Client: What chemical problem does this site pose for a binder?

Consultant: The site, on a bacterial RidA family protein, mixes greasy and charged surfaces. A helical stretch exposes proline, leucine, valine and threonine, flanked by acidic residues and an arginine. A binder has to cover the nonpolar patch while satisfying the polar groups around it.

Client: We start from an 89-residue minibinder.

Target sequence: MKQEVKTESAQSAKGLLSQALIVDGFIYTAGFIHLTADGKLVEGSVEDRFRQVMRNIEEVLKAAHADLNDIIKVTLYVTDISILAELNPLYVTYFQEPFPVREAVCVKALPLGASIEMSVIAKGQ

Starting binder: VEVKDVYRAALREMARRNPRYRGRIEDLEYNLYRALARAAREGATDEELNRMGVRAVRNLARALGEPELVAQIKRLYREFAASGRVDAQ

Computed backbone of the complex, before any changes:
Amino acid sequence: MKQEVKTESAQSAKGLLSQALIVDGFIYTAGFIHLTADGKLVEGSVEDRFRQVMRNIEEVLKAAHADLNDIIKVTLYVTDISILAELNPLYVTYFQEPFPVREAVCVKALPLGASIEMSVIAKGQ
Amino acid sequence: VEVKDVYRAALREMARRNPRYRGRIEDLEYNLYRALARAAREGATDEELNRMGVRAVRNLARALGEPELVAQIKRLYREFAASGRVDAQ
């Protein structure tokens, strides 16, 4: 059975998707861009944008009674490959070994003109 | 004095000394503190917690291409561990 995860502390879902679902102890998140909970797209440094993406994910996992340490897979989208090189030193601060598996791709565009989007799979209880 | 508090103090001081990488060091401080706190609640020993901290510092230093950060942070860690003066604020 799917269990919906909701929080007002992260990027809002649009009435077409859930922020996350729990199925058999696994937490599947939506893709999160650097949009604040109140709908502002964070602009500025790659660091500022990536911190907001991670804040959205962290708040959703918190609502699922998990945290970043429970993440097993990261899917990362950027609109310029140089963004990936810039965020990697910040990325490593969020995880402990063994790191989650990761795939990362450069795409033509992301929603609302964002430059970074990320989704995760975590293992809950 | 708990391992997480010593790492937090060492990383806060390192961030003050390193304006170039201050933000990335502060991100490590915040994220590592929470990871160590969770591991401690789950029964990790001080030795296991220290291994987590050493690995996290090495991973950041490697990602930045700044191998000197490892030695610098380890020195600060030893200083705060020896003094016991970890700022809880």
């Amino acid at each position: 059975m799917k269990q919906e995860v909701k929080t007002e502390s992260a990027q809002s879902a649009k009435g077409l998707l859930s922020q996350a679902l729990i199925v058999d102890g696994f937490i599947y998140t939506a893709g999160f861009i650097h949009l604040t909970a109140d709908g502002k797209l964070v602009e500025g440094s790659v660091e500022d944008r990536f911190r907001q993406v991670m804040r959205n994910i962290e708040e959703v996992l918190k609502a699922a009674h998990a945290d970043l340490n429970d993440i097993i897979k990261v899917t990362l989208y950027v609109t310029d490959i140089s963004i990936l090189a810039e965020l990697n030193p910040l990325y490593v601060t969020y995880f402990q070994e063994p790191f989650p598996v990761r795939e990362a791709v450069c795409v033509k565009a992301l929603p609302l003109g964002a430059s970074i989007e990320m989704s995760v799979i975590a293992k809950g209880q | 004095v708990e391992v997480k508090d010593v790492y937090r103090a060492a990383l806060r001081e390192m961030a003050r000394r390193n304006p170039r990488y201050r933000g990335r060091i502060e991100d490590l401080e915040y994220n590592l503190y929470r990871a160590l706190a969770r591991a401690a609640r789950e029964g990790a020993t001080d030795e296991e917690l220290n291994r987590m901290g050493v690995r996290a510092v090495r991973n950041l230093a490697r990602a930045l291409g700044e191998p000197e950060l490892v030695a610098q942070i380890k020195r600060l860690y030893r200083e705060f561990a020896a003094s016991g003066r970890v700022d809880a604020q």

What kind of evidence do we have?

Consultant: Structures and binding changes alike are computed, reflecting how a model rates each variant's interface, and nothing is measured. The binder meets the target through helices 2 and 3. Each candidate mutates the baseline, meaning the best design so far, and is compared with it.

Client: How does the binder fare with p.Arg24Asn, p.Asn31Trp and p.Arg38Tyr?

Consultant: Predicted binding is far weaker, and the model cannot place the binder reliably. In the baseline's helix 2, Arg24 pairs with target Glu47, Asn31 hydrogen-bonds to target Thr93, and Arg38 forms salt bridges with target Asp67 and Asp70. The mutations remove that chemistry together, so none can be singled out.

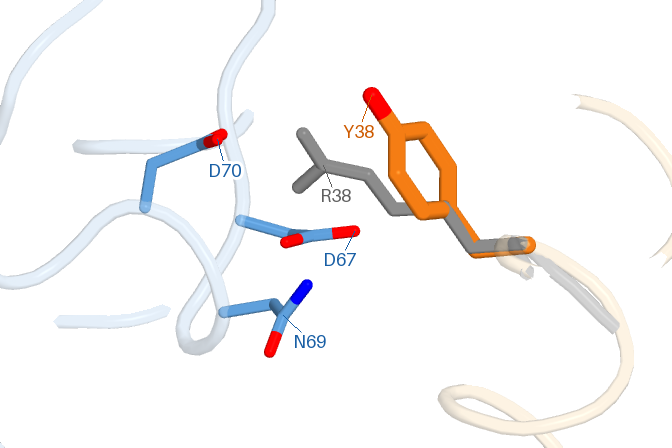
Binder p.Arg38Tyr is overlaid on the baseline pose near target Asp67, Asn69 and Asp70, with the old side chain gray, the new one orange and target residues blue. Each close-up shows one of several predicted models, with close polar atoms joined by dashes; the text goes by what most predictions agree on, which may be fewer bonds.

Client: What about p.Leu32Phe, p.Met52Pro and p.Arg55Ile?

Consultant: The calculation strongly disfavors them, leaving no trustworthy complex. Binder Leu32 originally grazes target Gln96, while Met52 and Arg55 in helix 3 rest against target Gln96 and Glu97, respectively. Proline may distort that helix, and isoleucine removes a positive charge beside an acid.

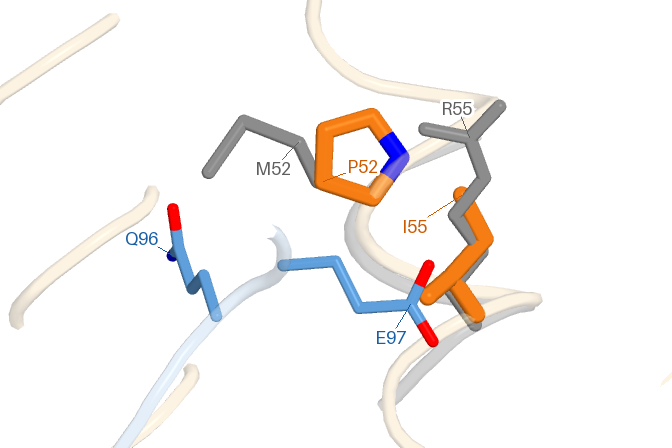
Binder p.Arg55Ile and p.Met52Pro appear with target Gln96 and Glu97.

Client: And p.Leu32Asp, p.Leu60Lys and p.Leu64Arg?

Consultant: Computed binding goes down sharply, and the docking becomes uncertain. Binder Leu60 and Leu64 in helix 3 normally cover target Pro89. Its nonpolar ring offers no partner for a charge, so lysine and arginine plausibly suit it poorly, though the aspartate may also contribute.

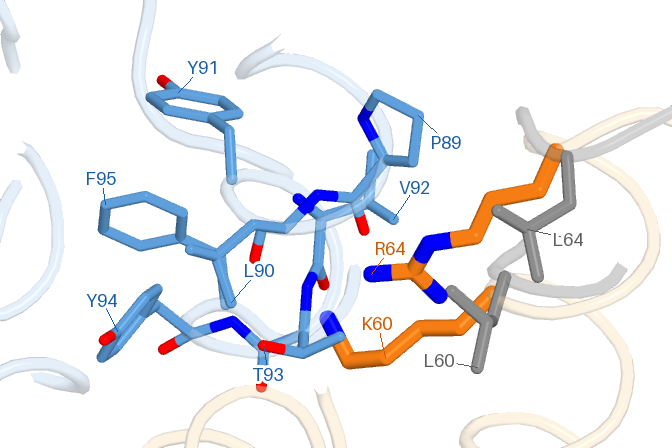
Binder p.Leu60Lys and p.Leu64Arg are overlaid on the baseline pose beside target residues Pro89 through Phe95.

Client: What happens with p.Arg24Phe, p.Leu28Pro and p.Leu60Tyr?

Consultant: This candidate scores far below the baseline, with no dependable binding arrangement. Binder Leu28 ordinarily lies against target Thr93, and proline there could disrupt helix 2. The aromatic replacements also remove the charge facing target Glu47 and add bulk beside target Pro89.

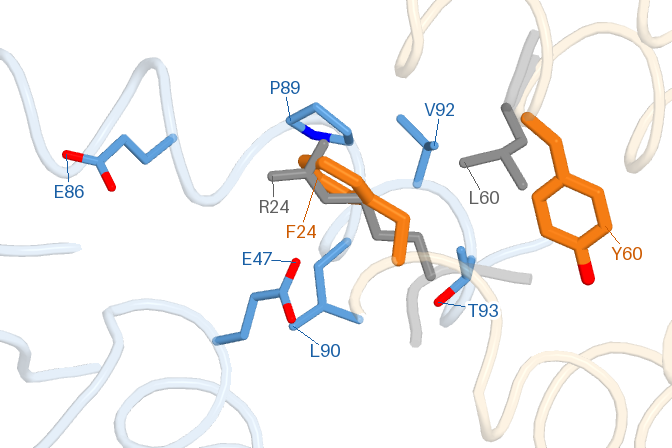
Binder p.Arg24Phe and p.Leu60Tyr are overlaid on the baseline pose with target Glu47, Glu86, Pro89, Leu90, Val92 and Thr93.

Client: How do p.Leu32Gln, p.Asn59Leu and p.Leu64Gln compare?

Consultant: They are predicted to impair binding severely, and the model settles on no convincing complex. Binder Asn59 in helix 3 hydrogen-bonds to target Glu97 and touches target Phe99 in the baseline. A leucine side chain cannot make that bond, while glutamine at binder position 64 brings a polar group to target Pro89.

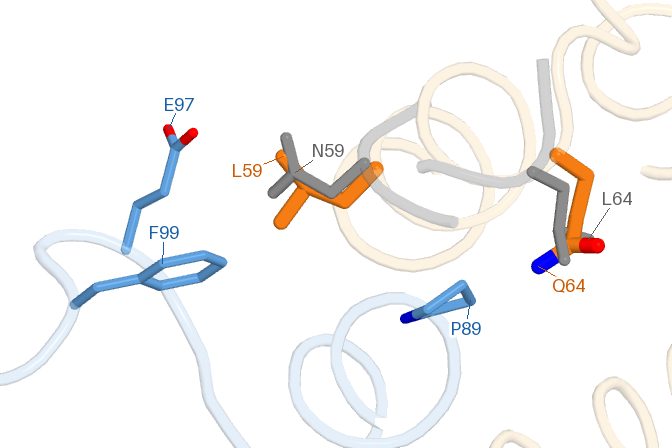
Binder p.Asn59Leu and p.Leu64Gln are shown with target Pro89, Glu97 and Phe99.

Client: Consider p.Ala35Gly, p.Arg38Tyr and p.Ala63Val.

Consultant: Predicted binding is weaker. Binder Tyr38 still reaches target Asp67, Asn69 and Asp70, but a hydrogen bond to Asp70 replaces the salt bridges. Binder Gly35 only brushes target Asn69 and Gln96, where alanine sat against Gln96. Binder Val63 keeps target Pro89 but loses Val92. Binder Asp27 gains contact with target Thr93, apparently too little to compensate.

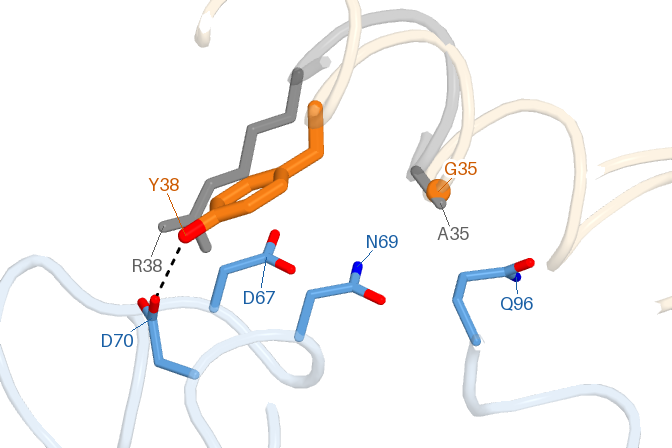
Binder p.Arg38Tyr and p.Ala35Gly appear with target Asp67, Asn69, Asp70 and Gln96.

Client: What do p.Asn31Trp, p.Met52Phe and p.Leu64Trp do?

Consultant: Computed binding drops steeply, and the binder's placement is unresolved. In the baseline, binder Asn31 fits against target Thr93 and Tyr94, Met52 against target Gln96, and Leu64 against target Pro89. Large rings may crowd these spots, and tryptophan is unlikely to reproduce asparagine's hydrogen bond.

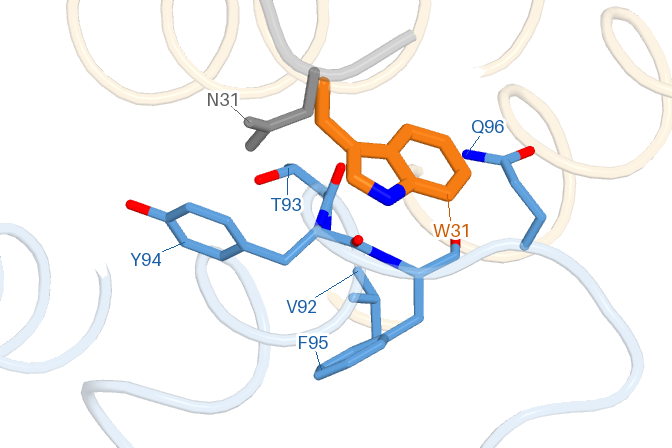
Binder p.Asn31Trp is overlaid on the baseline pose beside target Val92, Thr93, Tyr94, Phe95 and Gln96.

Client: And p.Leu28Tyr, p.Arg34Leu and p.Leu64Met?

Consultant: The set is heavily disfavored by the calculation, which finds no credible docking. Leucine cannot maintain the salt bridge from binder Arg34 in helix 2 to target Glu58, and tyrosine may be too large against target Thr93. Methionine is a milder change beside target Pro89, but its own effect is unknown.

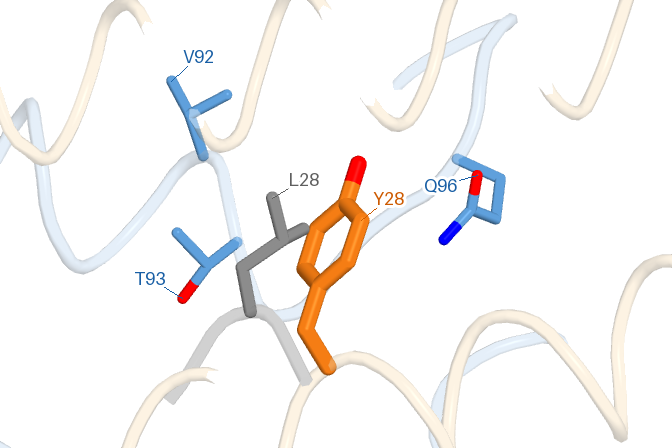
Binder p.Leu28Tyr is shown with target Val92, Thr93 and Gln96.

Client: What about p.Gln72Phe alone?

Consultant: It scores above the baseline and is carried forward. Position 72 lies in binder helix 4, and neither side chain touches the target consistently. Elsewhere, binder Asp27 gains contact with target Thr93. Phenylalanine might adjust the binder's own packing, but the contacts do not establish a cause.

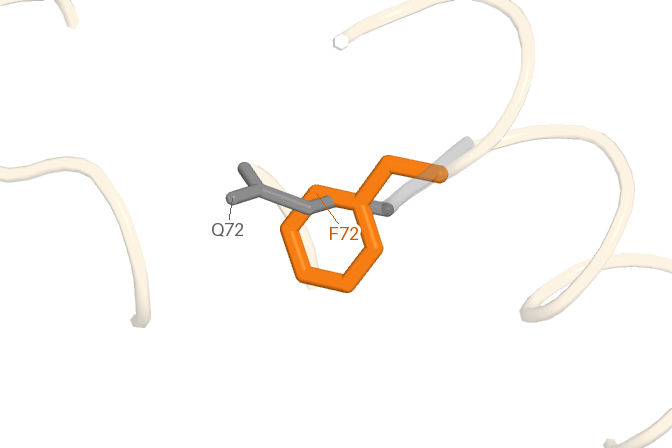
Binder p.Gln72Phe is shown with no target residue near enough to draw.

Client: How does the binder's p.Arg51Lys fare?

Consultant: Computed binding goes down. This position in binder helix 3, distinct from the target's Arg51, has no lasting contact with the target before or after. The positive charge is retained, and the contacts leave the decline unexplained.

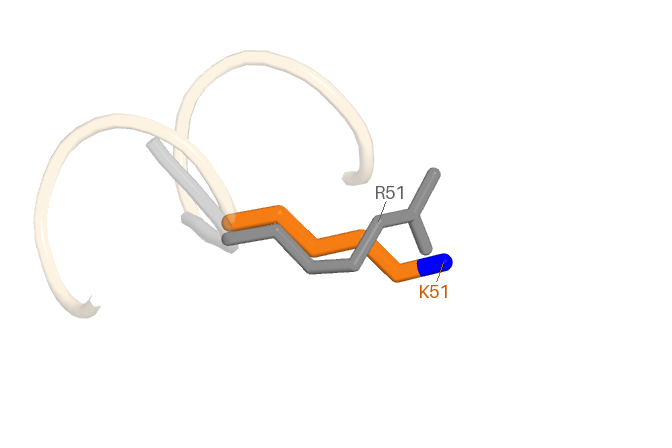
Binder p.Arg51Lys appears without any target residue in drawing range.

Client: What follows from p.Gly23Ser, p.Leu28Gln and p.Ala35Ile?

Consultant: They are predicted to impair binding. Binder Ser23 skims target Arg51 as glycine did, Gln28 still meets target Thr93, and Ile35 reaches target Phe95 as well as Gln96. Binder Arg34 gains contact with target Leu68 and hydrogen bonds to Asn69 and the Tyr94 backbone. However, binder Asp27, Asn59 and Leu64 lose target Thr93, Phe99 and Pro89, respectively. The binder seems to shift, gaining on one side at the other's expense.

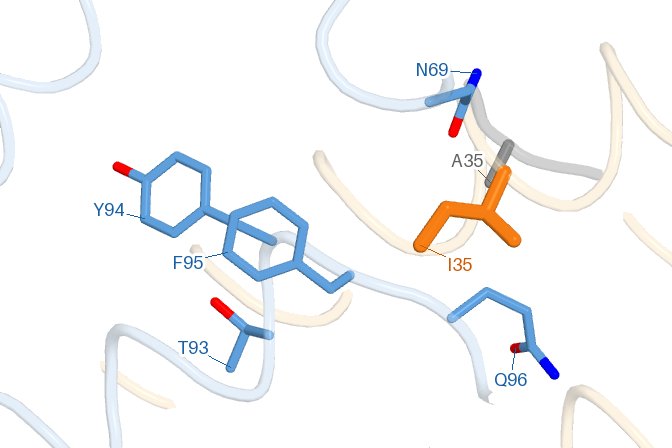
Binder p.Ala35Ile is shown with target Asn69, Thr93, Tyr94, Phe95 and Gln96.

Client: And p.Tyr33His?

Consultant: Predicted binding is essentially unchanged, and the baseline keeps tyrosine. Although position 33 is in binder helix 2, neither ring engages the target persistently, which may explain the tolerance.

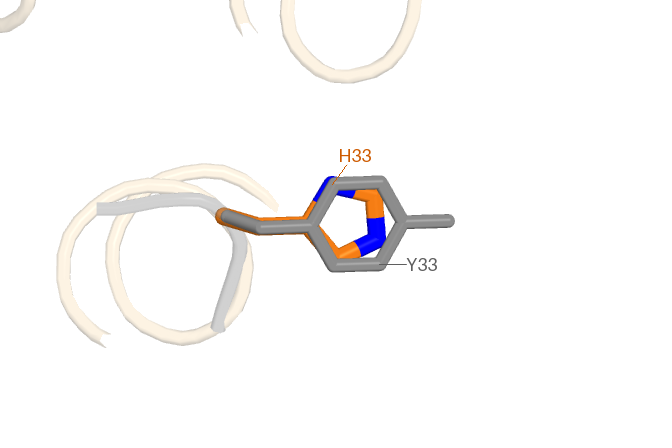
Binder p.Tyr33His is shown, with the target too distant to draw.

Client: What does p.Arg55Phe do?

Consultant: It scores far below the baseline, and the complex can no longer be modelled with confidence. Binder Arg55 now only grazes target Glu97, so direct contact hardly accounts for so large an effect. A flexible positive side chain may help near this acidic loop, which would also fit the earlier candidate containing isoleucine here.

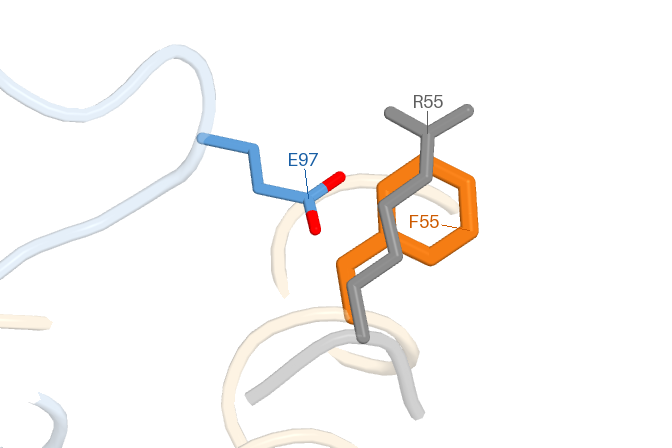
Binder p.Arg55Phe appears beside target Glu97.

Client: How about p.Arg24Met, p.Leu28Tyr and p.Leu32Val?

Consultant: Predicted binding is much weaker, with no reliable placement. In this baseline, binder Arg24 touches target Pro89 besides pairing with Glu47, and methionine gives up that charge. Tyrosine again adds bulk at target Thr93, while valine, near target Gln96, suits helices less well than leucine. Any of these could contribute.

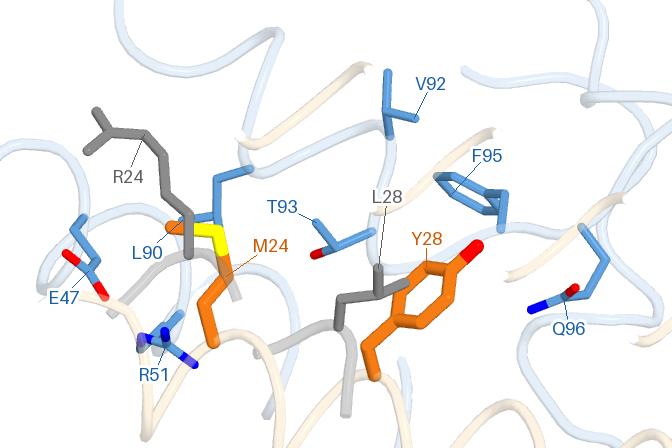
Binder p.Arg24Met and p.Leu28Tyr appear with target Glu47, Arg51, Leu90, Val92, Thr93, Phe95 and Gln96.

Client: What is the result of p.Gly23Tyr?

Consultant: The calculation disfavors it strongly and yields no convincing complex. Binder Gly23 in helix 2 just brushes target Arg51. There may be too little room for a ring, or the binder's backbone may need a small residue here. Either reading fits the docking that survives in the Ser23 candidate.

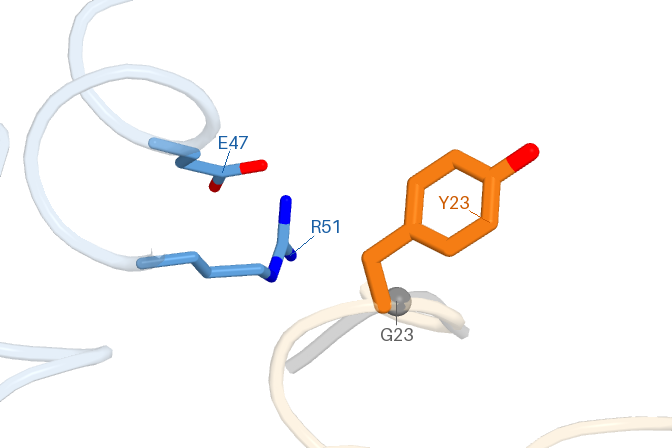
Binder p.Gly23Tyr is overlaid on the baseline pose near target Glu47 and Arg51.

Client: And p.Leu32Met, p.Ala35Tyr and p.Leu60Ile?

Consultant: Computed binding falls a long way, leaving the docking in doubt. Binder Ala35 sits against target Gln96, where tyrosine could be too bulky. Binder Leu32 only skims that glutamine, and Leu60 here lightly touches target Pro89, Val92 and Thr93. Their replacements are conservative, but cannot be cleared.

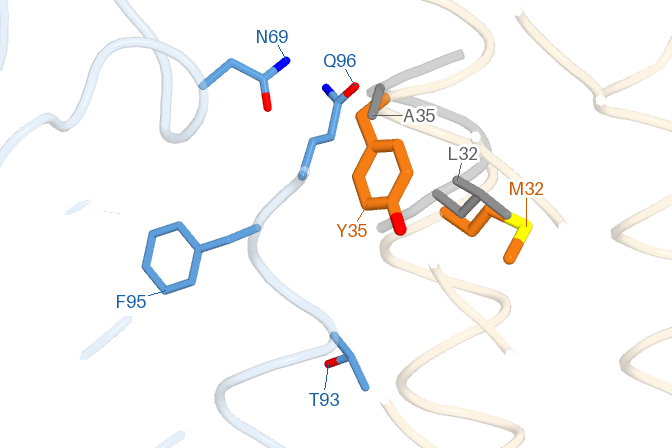
Binder p.Ala35Tyr and p.Leu32Met are shown with target Asn69, Thr93, Phe95 and Gln96.

Client: What about p.Ala9Ile, p.Arg24Leu and p.Arg51Lys?

Consultant: Predicted binding is far stronger, and this candidate becomes the baseline. Binder Leu24 gives up the salt bridge to target Glu47, keeps contact with Pro89 and adds Leu90, plausibly covering the nonpolar patch better. Binder Ile9 in helix 1 and Lys51, like the residues they replace, have no regular target contact. Lys51 alone is disfavored, which points toward the other mutations, but neither is isolated. Asparagine, phenylalanine and methionine at position 24 all occur in disfavored combinations, so hydrophobicity there is no guarantee.

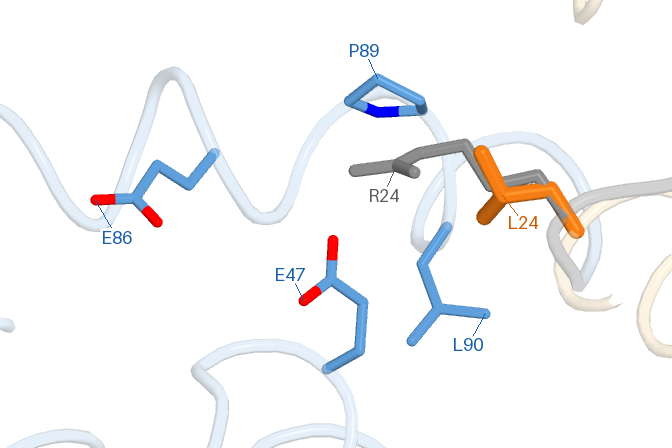
Binder p.Arg24Leu appears with target Glu47, Glu86, Pro89 and Leu90.

Client: How do p.Leu28Ile, p.Arg38Tyr and p.Leu64Lys fare?

Consultant: Together they score far below the new baseline, and the binder's position becomes uncertain. Tyrosine removes the salt bridges to target Asp67 and Asp70, lysine brings charge to target Pro89, and isoleucine changes the shape facing target Thr93. An earlier candidate stays docked with Tyr38, so the other mutations probably contribute.

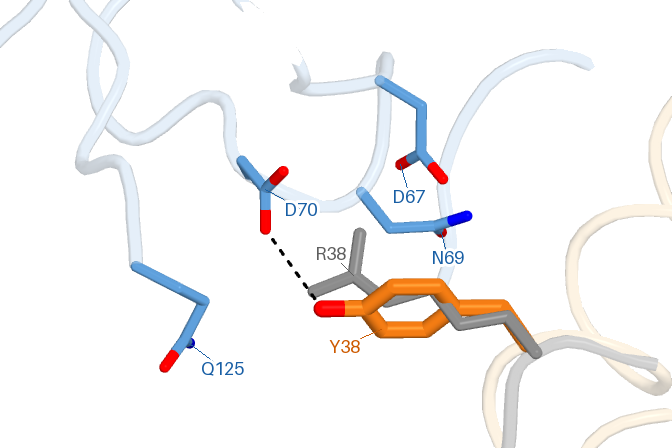
Binder p.Arg38Tyr is shown with target Asp67, Asn69, Asp70 and Gln125.

Client: And p.Asp27Pro?

Consultant: It is predicted to impair binding greatly. Binder Asp27 pairs with target Arg51 and lies against Leu90 and Thr93, whereas proline keeps only Leu90. Binder Asn31 also loses its hydrogen bond to target Thr93, and Met52 loses target Gln96. Binder Gly23 gains a backbone hydrogen bond to target Arg51, and Leu60 settles against target Thr93, without making up the loss. Both the missing charge and strain in helix 2 are plausible causes.

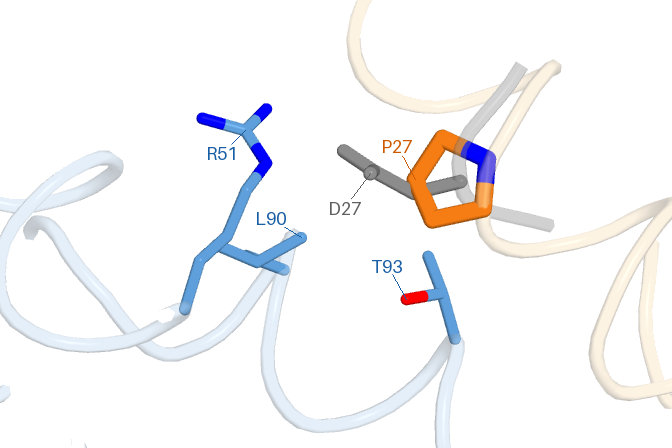
Binder p.Asp27Pro appears with target Arg51, Leu90 and Thr93.

Client: Which design comes out best overall?

Consultant: The one carrying p.Ala9Ile, p.Arg24Leu, p.Arg51Lys and p.Gln72Phe. It scores far above the starting binder and its interface is confidently predicted, although real binding remains unknown.

Final binder: VEVKDVYRIALREMARRNPRYRGLIEDLEYNLYRALARAAREGATDEELNKMGVRAVRNLARALGEPELVAFIKRLYREFAASGRVDAQ

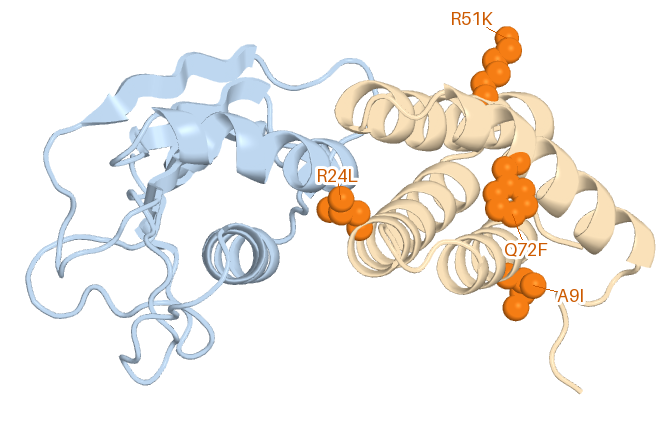
The final complex shows the target in pale blue and the binder in pale orange, with side chains that differ from the start as orange spheres.

Client: So what does this target want from a binder?

Consultant: The predictions favor aliphatic side chains over the target's Pro89, Leu90, Val92 and Thr93, supplied by binder Leu24, Leu28, Leu60, Ala63 and Leu64. Binder Asn31 adds a compact amide that hydrogen-bonds to both the side chain and backbone of target Thr93.

Around that center, they favor complementary charges: binder Asp27 for target Arg51, Arg34 for target Glu58, and Arg38 for target Asp67 and Asp70. The salt bridge to target Glu47 appears dispensable. Along the target's loop, binder Ala35 and Met52 meet Gln96, Asn59 serves Glu97 and Phe99, and arginine is worth keeping at binder position 55. Binder Phe72 is also favored, apparently indirectly.

The calculations argue against proline in the contacting helices, charges over target Pro89, and large rings at binder positions 23, 28, 31, 35 and 55. The warnings against Tyr23, Pro27 and Phe55 rest on single mutations, while the others come from combinations and are less certain.